The target is the outer membrane chaperone Skp (OmpH) from Hirschia, and the binder is a nanobody of 118 residues.

Target sequence, which may be one domain of the protein: MSLKKLIVAFSTLFLLSPAVMQATAQTNVIVIDQAKIMTQSKAGKDVTKKLNNIAEQINKELKPSADSLQAEGQSLQTTLAPLNQNAIAQDKALVTRIQNFEKRRVELQKTQQKRAAELELTRRDAWQKFFVALEPALQAAITETSADIVIDRSSTIHTGEGVDQTDLIISKLDASTPTISVTKQSLPVPKN

Starting nanobody: QVQLQESGGGLVQPGGSLRLSCIASGRTSSIAIMGWFRQVPGKERTFVSGIGLLLGFTYYVNSVKGRFTISRDRAKNTVYLQMNSLKPEDTAVYYCAAKDSSGKLTYWGQGTQVTVSS

A model of the two together, with the target as the first chain:
């Protein structure tokens, strides 16, 4: 039986044009929780741990000066309590001691402000590295899910369970970049 | 299967500016980060700057912050490094680099020489 005889028998079927099927575009939207990625990924935990260690180191470095200044302040308060202003003003050694205490207090405050600003720069630098490292994981998740749109969870009112891909991104980030190097930032500050 | 082509290197006086370009071709959908490294003879290749192609996050090594600016043109698959206030220590071969979706550094350009000399 030849195919040509079947073609003639299908002449009425040939007049039935195939229906043009309009493909409906399916928009694939995924939701990610950036805050969860920062707090629960290995890289995010590593950044947080290293920043906390730096903050703790700064406190340890400043503690001797802070304790010494507090002790001098208490000693001065005790020494000054029975004295009037005239007695204080006539005691040159006491006046010098008060002036040195105030100078040390101002210097410690400036050092504390500088170290706090340096820690904030270090925090910003570390999280910039983290977000650069996140790019491949996000790209891989977009490719795997065929996502057309990615929305952060903080920008949504409602998300169904099937659209949240946060754990997928964390899994990919943990595989590619489990740690982030943290570089201490310095301020060169001779001000006033 | 990604090819990277740098351009824009050259000789410049201290304080001068150069703009490096890197055009990506081939299977560019597989790349996630592009950036720049530099190498001084006798030393290891070191990171300079990077940019995420999807979200545009940037990062710079401290020695170039405030002087160099990385940017992208997504339509042209091109990354730029604007280098201002150039110093003699910026003299190096500058390499364009790209990381794929796995997060590994996969592709390199041939490099372009930047020389900062009076």
């Amino acid at each position: 039986m030849s195919l040509k005889k079947l073609i003639v028998a299908f002449s009425t079927l040939f007049l039935l044009s195939p229906a043009v099927m309009q493909a409906t575009a399916q928009t694939n939207v995924i939701v990610i929780d950036q805050a969860k990625i920062m707090t629960q990924s290995k890289a995010g935990k590593d950044v947080t741990k290293k920043l906390n260690n730096i903050a703790e180191q700064i406190n340890k470095e400043l503690k001797p000066s802070a304790d010494s200044l507090q002790a001098e302040g208490q000693s001065l308060q005790t020494t000054l309590a029975p004295l009037n202003q005239n007695a204080i003003a006539q005691d040159k050694a006491l006046v010098t001691r008060i002036q040195n205490f105030e100078k040390r207090r101002v210097e410690l405050q400036k050092t504390q402000q500088k170290r706090a600003a340096e820690l904030e720069l270090t925090r910003r630098d570390a999280w910039q590295k983290f977000f650069v490292a996140l790019e491949p994981a996000l790209q891989a998740a977009i490719t795997e899910t065929s996502a057309d749109i990615v929305i952060d969870r903080s920008s949504t009112i409602h998300t169904g369970e099937g659209v949240d891909q946060t754990d997928l991104i964390i899994s990919k980030l943990d595989a590619s970049t489990p740690t982030i190097s943290v570089t201490k930032q310095s301020l060169p500050v001779p001000k006033n | 299967q990604v090819q990277l082509q740098e351009s824009g290197g050259g000789l410049v006086q201290p304080g001068g500016s150069l703009r490096l370009s890197c055009i990506a071709s081939g299977r560019t959908s597989s790349i996630a980060i592009m950036g720049w490294f530099r190498q001084v003879p006798g030393k290891e290749r070191t990171f300079v700057s990077g940019i995420g192609l999807l979200l545009g996050f940037t990062y710079y090594v401290n020695s170039v912050k405030g002087r160099f600016t990385i940017s992208r043109d997504r339509a042209k698959n091109t990354v730029y490094l604007q280098m201002n206030s150039l110093k003699p220590e910026d003299t190096a071969v500058y390499y364009c680099a790209a990381k794929d979706s796995s997060g590994k550094l996969t592709y390199w350009g041939q490099g372009t020489q930047v020389t900062v000399s009076s």

Residues are numbered sequentially along each chain, with no antibody numbering scheme. The site lies mainly on a helical stretch of the target that includes Asp125 to Ala140. At the start, the binder's CDR1 rests on target Val132, Glu135 and Pro136, CDR2 runs along the helix from Asp125 to Leu138, and CDR3 touches Ala140. Binder framework residues Asn62 and Lys65 reach target Gln185 and Asp125, respectively.

Every structure and every effect on binding described here comes from computation, not measurement. Each variant makes one swap in the incumbent, the best design so far, and is compared with it.

## Phenylalanine at 101

What does Ser101Phe do in CDR3? It gives a much poorer predicted binder. The small serine sits against target Ala140, whereas with phenylalanine the nanobody cannot be placed with confidence. A wide, rigid ring may fit badly against this part of the helix, though there are no reliable contacts to confirm that. The starting design remains the incumbent.

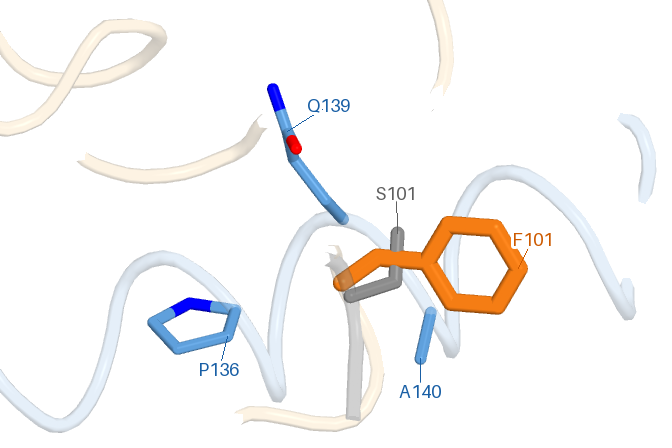
Ser101Phe near target Pro136, Gln139 and Ala140, with the old side chain gray, the new one orange and target residues blue. Each close-up shows one of several predicted models, with close polar atoms joined by dashes; some don't hold up in repeat predictions, and the text doesn't count them.

## Tyrosine at 57

How does Phe57Tyr fare in CDR2? Predicted affinity is higher. Both rings lie against target Phe131, and elsewhere binder Leu54 gains contact with target Gln139. Tyrosine keeps the aromatic pairing and adds a hydroxyl, but that group shows no hydrogen bond to the target, so the benefit may come from a small adjustment of the loop. This variant becomes the incumbent.

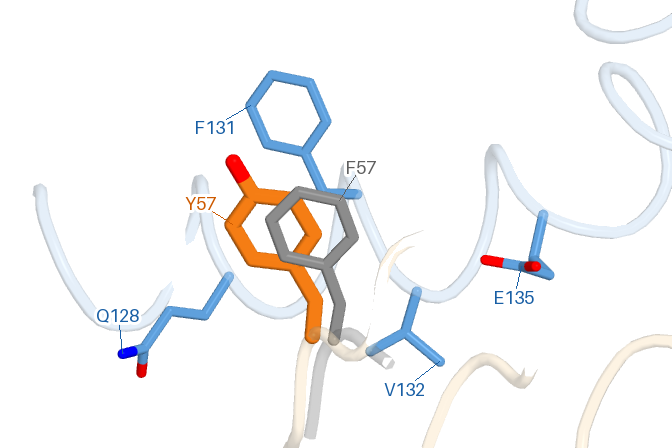
Phe57Tyr with target Gln128, Phe131, Val132 and Glu135.

## Glutamate at 101

And if the swap is Ser101Glu? The modelled interaction gets stronger. In the incumbent, serine touches target Gln139 and Ala140. Glutamate keeps these contacts and reaches on to form a hydrogen bond with target Thr143, although binder Tyr59 loses its bond to target Asp125.

Since glutamate is also larger than serine, size alone cannot account for the phenylalanine result. The position seems to suit a flexible chain with a tip that accepts hydrogen bonds. Glu101 is carried forward alongside Tyr57.

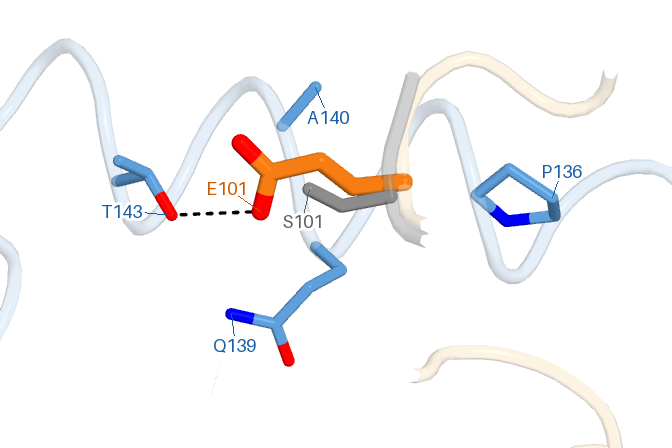
Ser101Glu with target Pro136, Gln139, Ala140 and Thr143.

## Valine at 32

What follows from Ala32Val in CDR1? The swap is predicted to diminish binding. Alanine nestles against target Glu135 and Pro136. Valine touches both and adds Gln139, but binder Glu101 loses contact with target Ala140. The branched side chain may nudge the neighbouring CDR3 out of its preferred fit, so that a local gain carries a cost elsewhere. Ala32 stays.

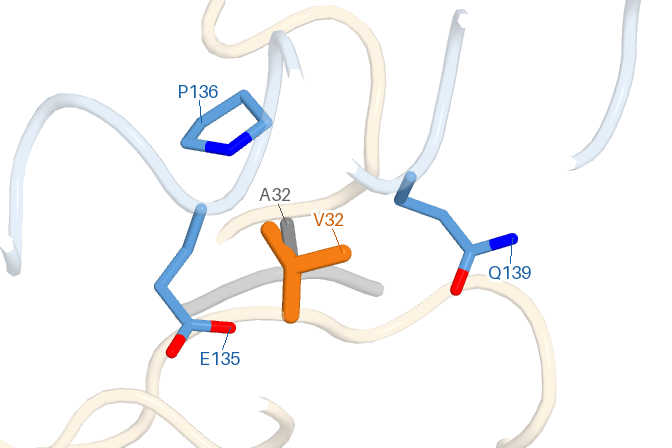
Ala32Val beside target Glu135, Pro136 and Gln139.

## Asparagine at 102

Does Ser102Asn make a difference in CDR3? It does, and predicted affinity is lower. Serine only grazes target Pro136 and Ser176, and asparagine keeps no consistent contact with the target. So little is lost that the contacts hardly explain the result, and an effect on loop shape is one possibility. The incumbent keeps Ser102.

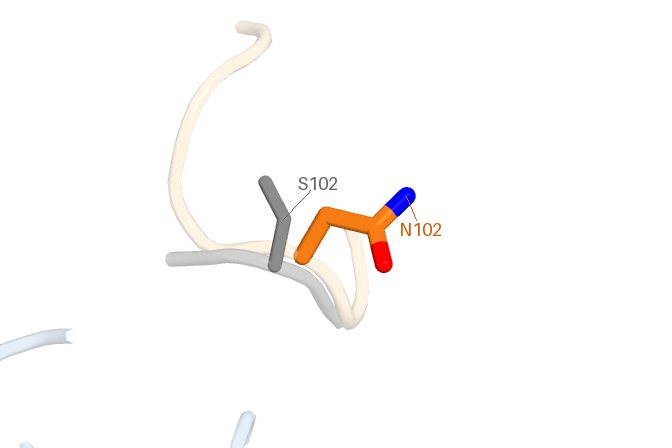
Ser102Asn, with no target residue near enough to be drawn.

## Arginine at 58

How does the calculation treat Thr58Arg in CDR2? It neither favors nor disfavors it. Threonine and arginine both just brush target Gln128 and Val132. The long, positively charged side chain finds no new partner, which suggests that it points mostly toward solvent. The swap is not kept.

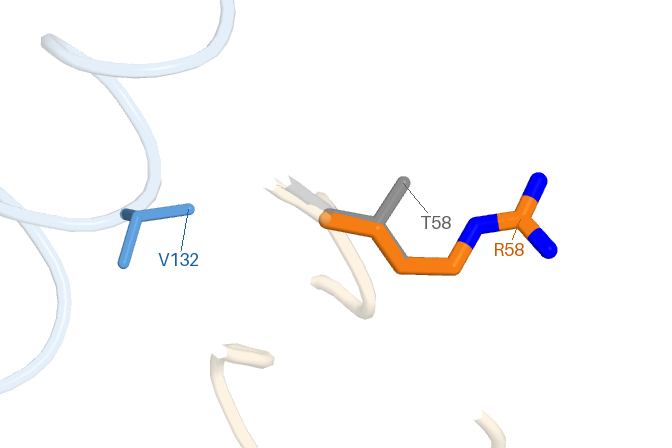
Thr58Arg next to target Val132.

## Asparagine at 53

What comes of Leu53Asn, also in CDR2? Predicted binding is about the same. This residue hydrogen-bonds to target Glu135 through its backbone, and the bond survives the change from a hydrophobic to a polar side chain. Binder Tyr59 also regains its bond to target Asp125, with no overall benefit. The main chain appears to do the work at position 53, and leucine remains.

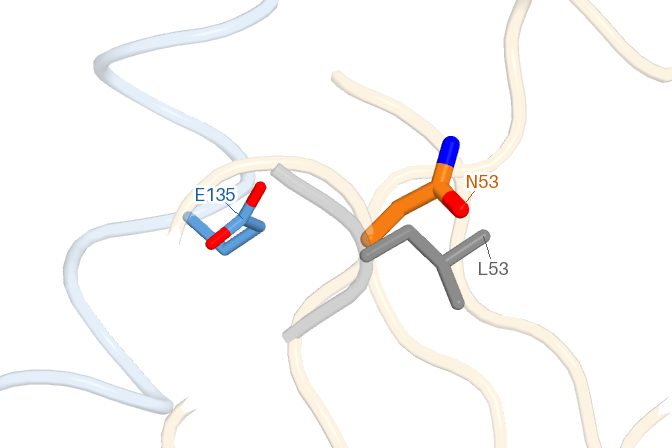
Leu53Asn with target Glu135.

## Tyrosine at 52

What happens with Gly52Tyr in CDR2? The modelled interaction gets far weaker. Glycine makes only a faint contact with target Glu135, and the tyrosine variant has no dependable binding position. A faint contact need not mean spare room: glycine, with no side chain, may be what lets the loop come so close to the helix. Gly52 is retained.

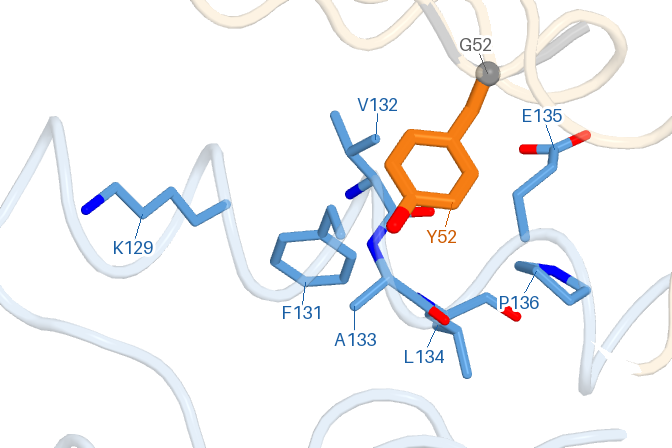
Gly52Tyr laid onto the incumbent's pose, with target residues including Phe131, Val132, Glu135 and Pro136.

## Arginine at 52

What about Gly52Arg? This variant is a far poorer predicted binder than the incumbent. Arginine could in principle pair with target Glu135, which glycine skims, but no convincing complex emerges. A complementary charge presumably counts for little if there is no space for the side chain carrying it. The incumbent is unchanged.

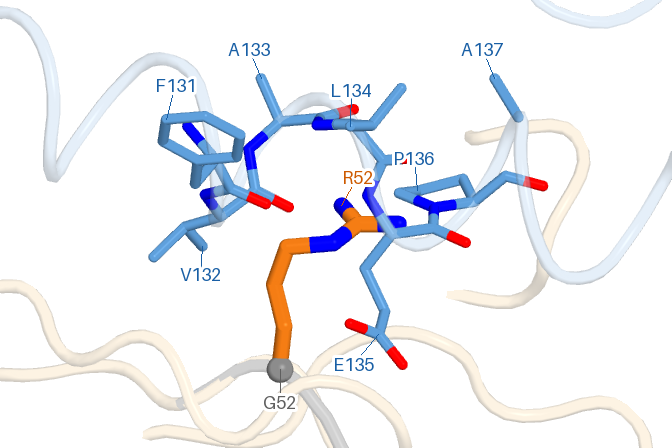
Gly52Arg placed on the incumbent's pose, near target Phe131, Val132, Glu135 and Pro136.

## Tyrosine at 103

Where does Gly103Tyr in CDR3 lead? Predicted affinity is much lower. Glycine is only just in touch with target Pro136. Tyrosine lies against Pro136 and Ser176, and it hydrogen-bonds to Ser176 and to the backbone of Ala137, all on the target.

These additions look attractive and do not explain the outcome. Perhaps the loop needs glycine's flexibility, or making room for the ring strains the wider fit. More contacts do not guarantee a better prediction, and Gly103 stays.

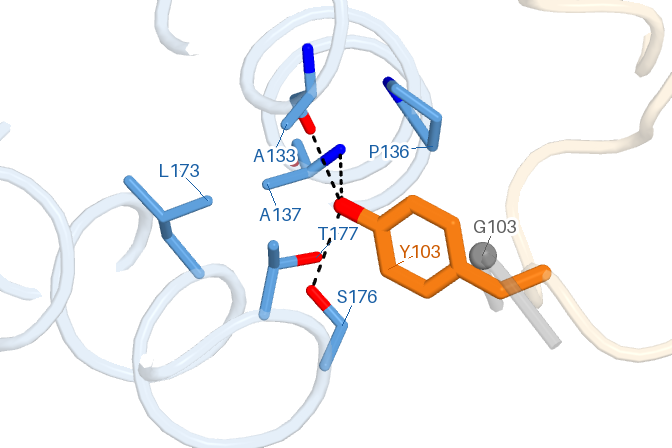
Gly103Tyr among target residues including Pro136, Ala137 and Ser176.

## Asparagine at 52

How does Gly52Asn compare with the incumbent? It is strongly disfavored by the calculation. In place of glycine's light touch on target Glu135, there is no trustworthy docking arrangement. Aromatic, charged and small polar replacements have now all had this effect, which points to tight space or to a backbone shape that only glycine adopts easily. The swap is dropped.

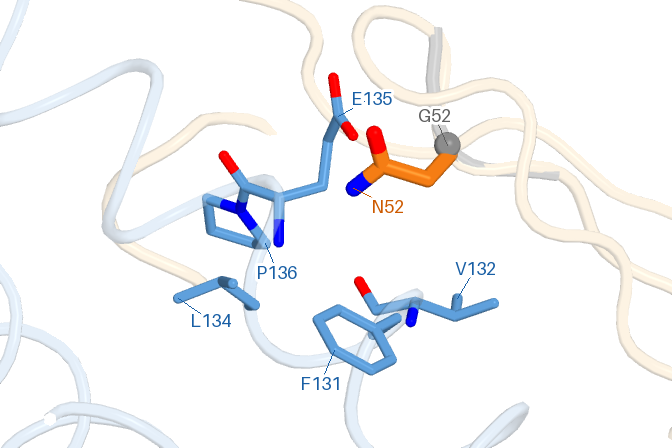
Gly52Asn overlaid on the incumbent's pose, with target Phe131, Val132, Leu134, Glu135 and Pro136.

## Valine at 58

What is the effect of Thr58Val? Predicted affinity holds steady. Valine has nearly the shape of threonine, with a methyl group in place of the hydroxyl, and it keeps the same marginal contact with target Gln128 and Val132. Together with arginine, it suggests that the target is largely indifferent to this side chain. Thr58 remains.

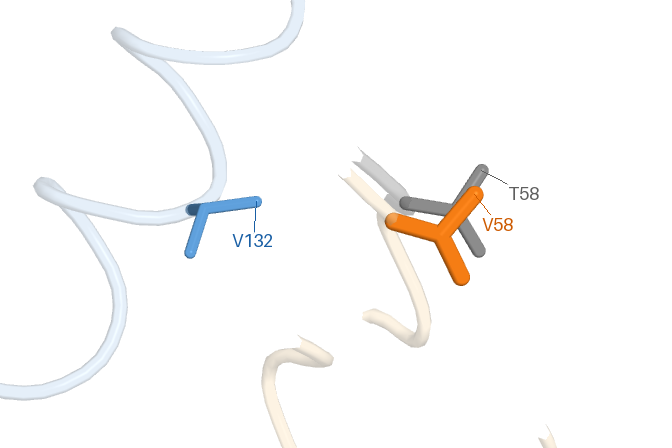
Thr58Val beside target Val132.

## Asparagine at 59

What does Tyr59Asn bring to CDR2? It is predicted to boost binding. In the incumbent, tyrosine lies against target Asp125 and Lys129 and forms a hydrogen bond with Lys129. Asparagine keeps only the packing against Lys129.

The lost contacts do not account for an improvement. One possibility is that a compact polar residue sits more easily than a bulky ring on this charged patch, letting the rest of the loop settle. Asn59 joins Tyr57 and Glu101 in the new incumbent.

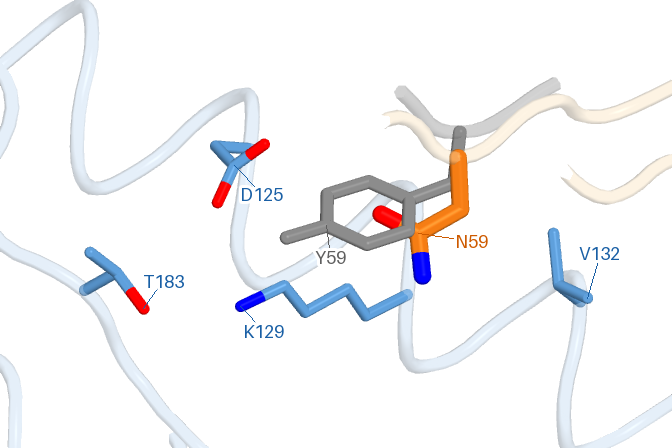
Tyr59Asn with target Asp125, Lys129, Val132 and Thr183.

## Methionine at 57

How does Tyr57Met turn out? It makes a poorer predicted binder. Methionine still touches target Phe131, as tyrosine does, while contact with target Glu135 is gained by binder Leu55 and lost by binder Ile33. A flexible hydrophobic chain probably matches the target's ring less well than a flat aromatic partner does. Tyr57 is kept.

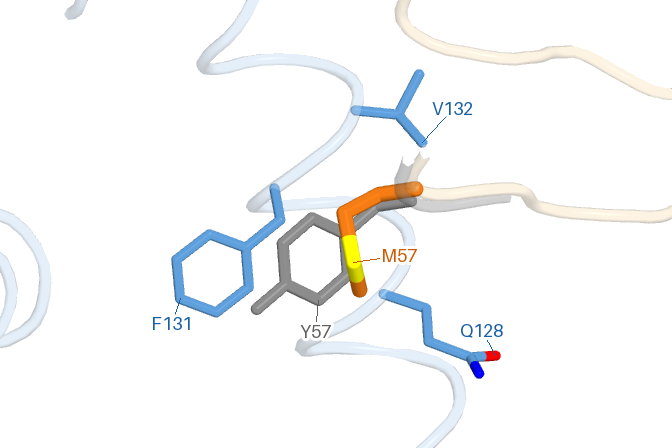
Tyr57Met with target Gln128, Phe131 and Val132.

## Asparagine at 54

What is the result of Leu54Asn in CDR2? The swap is predicted to diminish binding sharply. Leucine rests on target Leu138 while its backbone hydrogen-bonds to target Glu135. With asparagine, the model finds no reliable placement. The similar size but polar character of asparagine suggests that the hydrophobic contact with Leu138 is what matters. The incumbent stands.

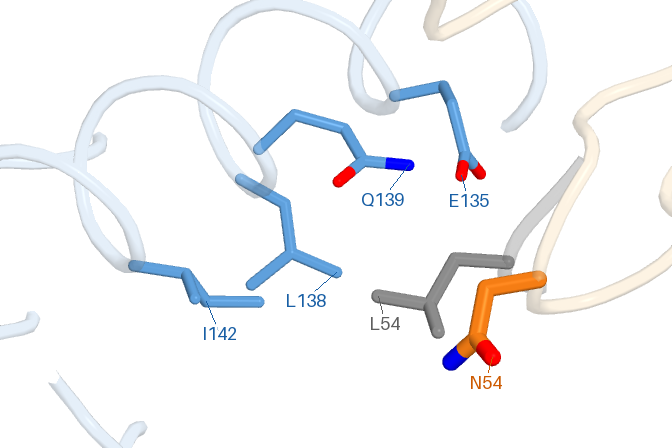
Leu54Asn laid onto the incumbent's pose, with target Glu135, Leu138, Gln139 and Ile142.

## Methionine at 54

And Leu54Met? The modelled interaction is essentially unchanged. Methionine preserves the backbone bond to target Glu135 and the contact with Leu138, and extends to Ile142. Binder Leu55 also picks up packing against Glu135. Set beside asparagine, this implies that the position needs a hydrophobic side chain but allows some freedom of shape. The extra reach brings no clear advantage, so Leu54 stays.

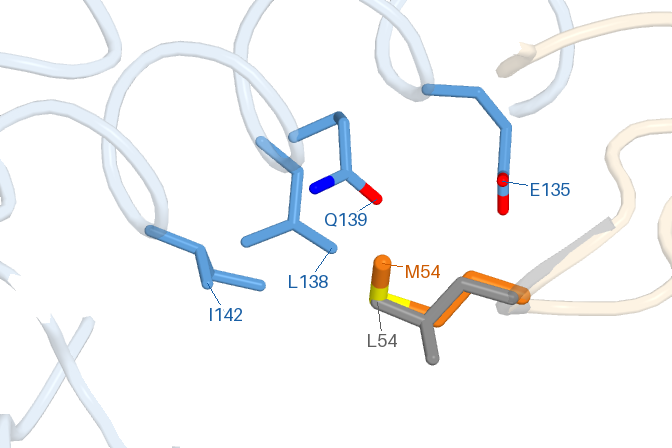
Leu54Met with target Glu135, Leu138, Gln139 and Ile142.

## Asparagine at 55

What does Leu55Asn do? Predicted affinity falls steeply. Like its neighbour, Leu55 offers a backbone hydrogen bond to target Glu135 and a side chain to target Leu138, and the asparagine variant yields no credible complex. The two leucines probably form a joint hydrophobic anchor that a polar amide disrupts. Leu55 is retained.

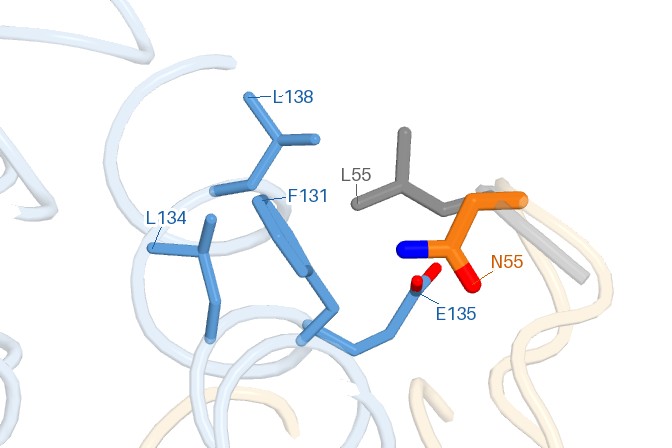
Leu55Asn placed on the incumbent's pose, with target Phe131, Leu134, Glu135 and Leu138.

## What this target wants

The best design is Phe57Tyr/Tyr59Asn/Ser101Glu, a far better predicted binder than the starting nanobody, with a confidently modelled interface.

Final sequence: QVQLQESGGGLVQPGGSLRLSCIASGRTSSIAIMGWFRQVPGKERTFVSGIGLLLGYTNYVNSVKGRFTISRDRAKNTVYLQMNSLKPEDTAVYYCAAKDESGKLTYWGQGTQVTVSS

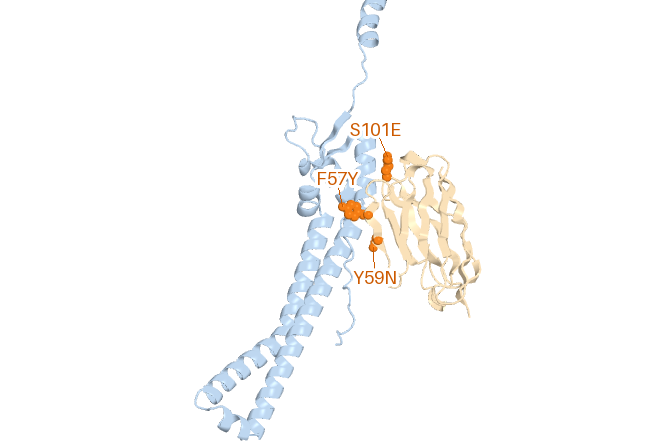
The final complex, with the target pale blue, the binder pale orange and the side chains that differ from the start as orange spheres.

The predictions favor a hydrophobic CDR2 anchor on target Leu138, with leucine or methionine at binder position 54 and leucine at 55, both hydrogen-bonding through their backbones to target Glu135. They favor an aromatic ring at 57 against target Phe131, with tyrosine the best of those tried, and a compact polar asparagine at 59 against target Lys129. In CDR3, they favor glutamate at 101, which reaches target Thr143.

In the final model, binder Ala32 and Ile33 cover target Glu135 and Pro136, and the backbone of binder Thr58 bonds to target Gln128. Binder Asn62 and Lys65 hydrogen-bond to target Gln185, and Lys65 forms a salt bridge with target Asp125, although Ile33, Asn62 and Lys65 are never varied. The side chains at 53 and 58 tolerate the swaps tried.

The predictions argue most strongly against replacing Gly52, making 54 or 55 polar, and putting an aromatic ring at 101 or 103. They also favor keeping the small Ala32 and Ser102, even where a larger residue promises more contact.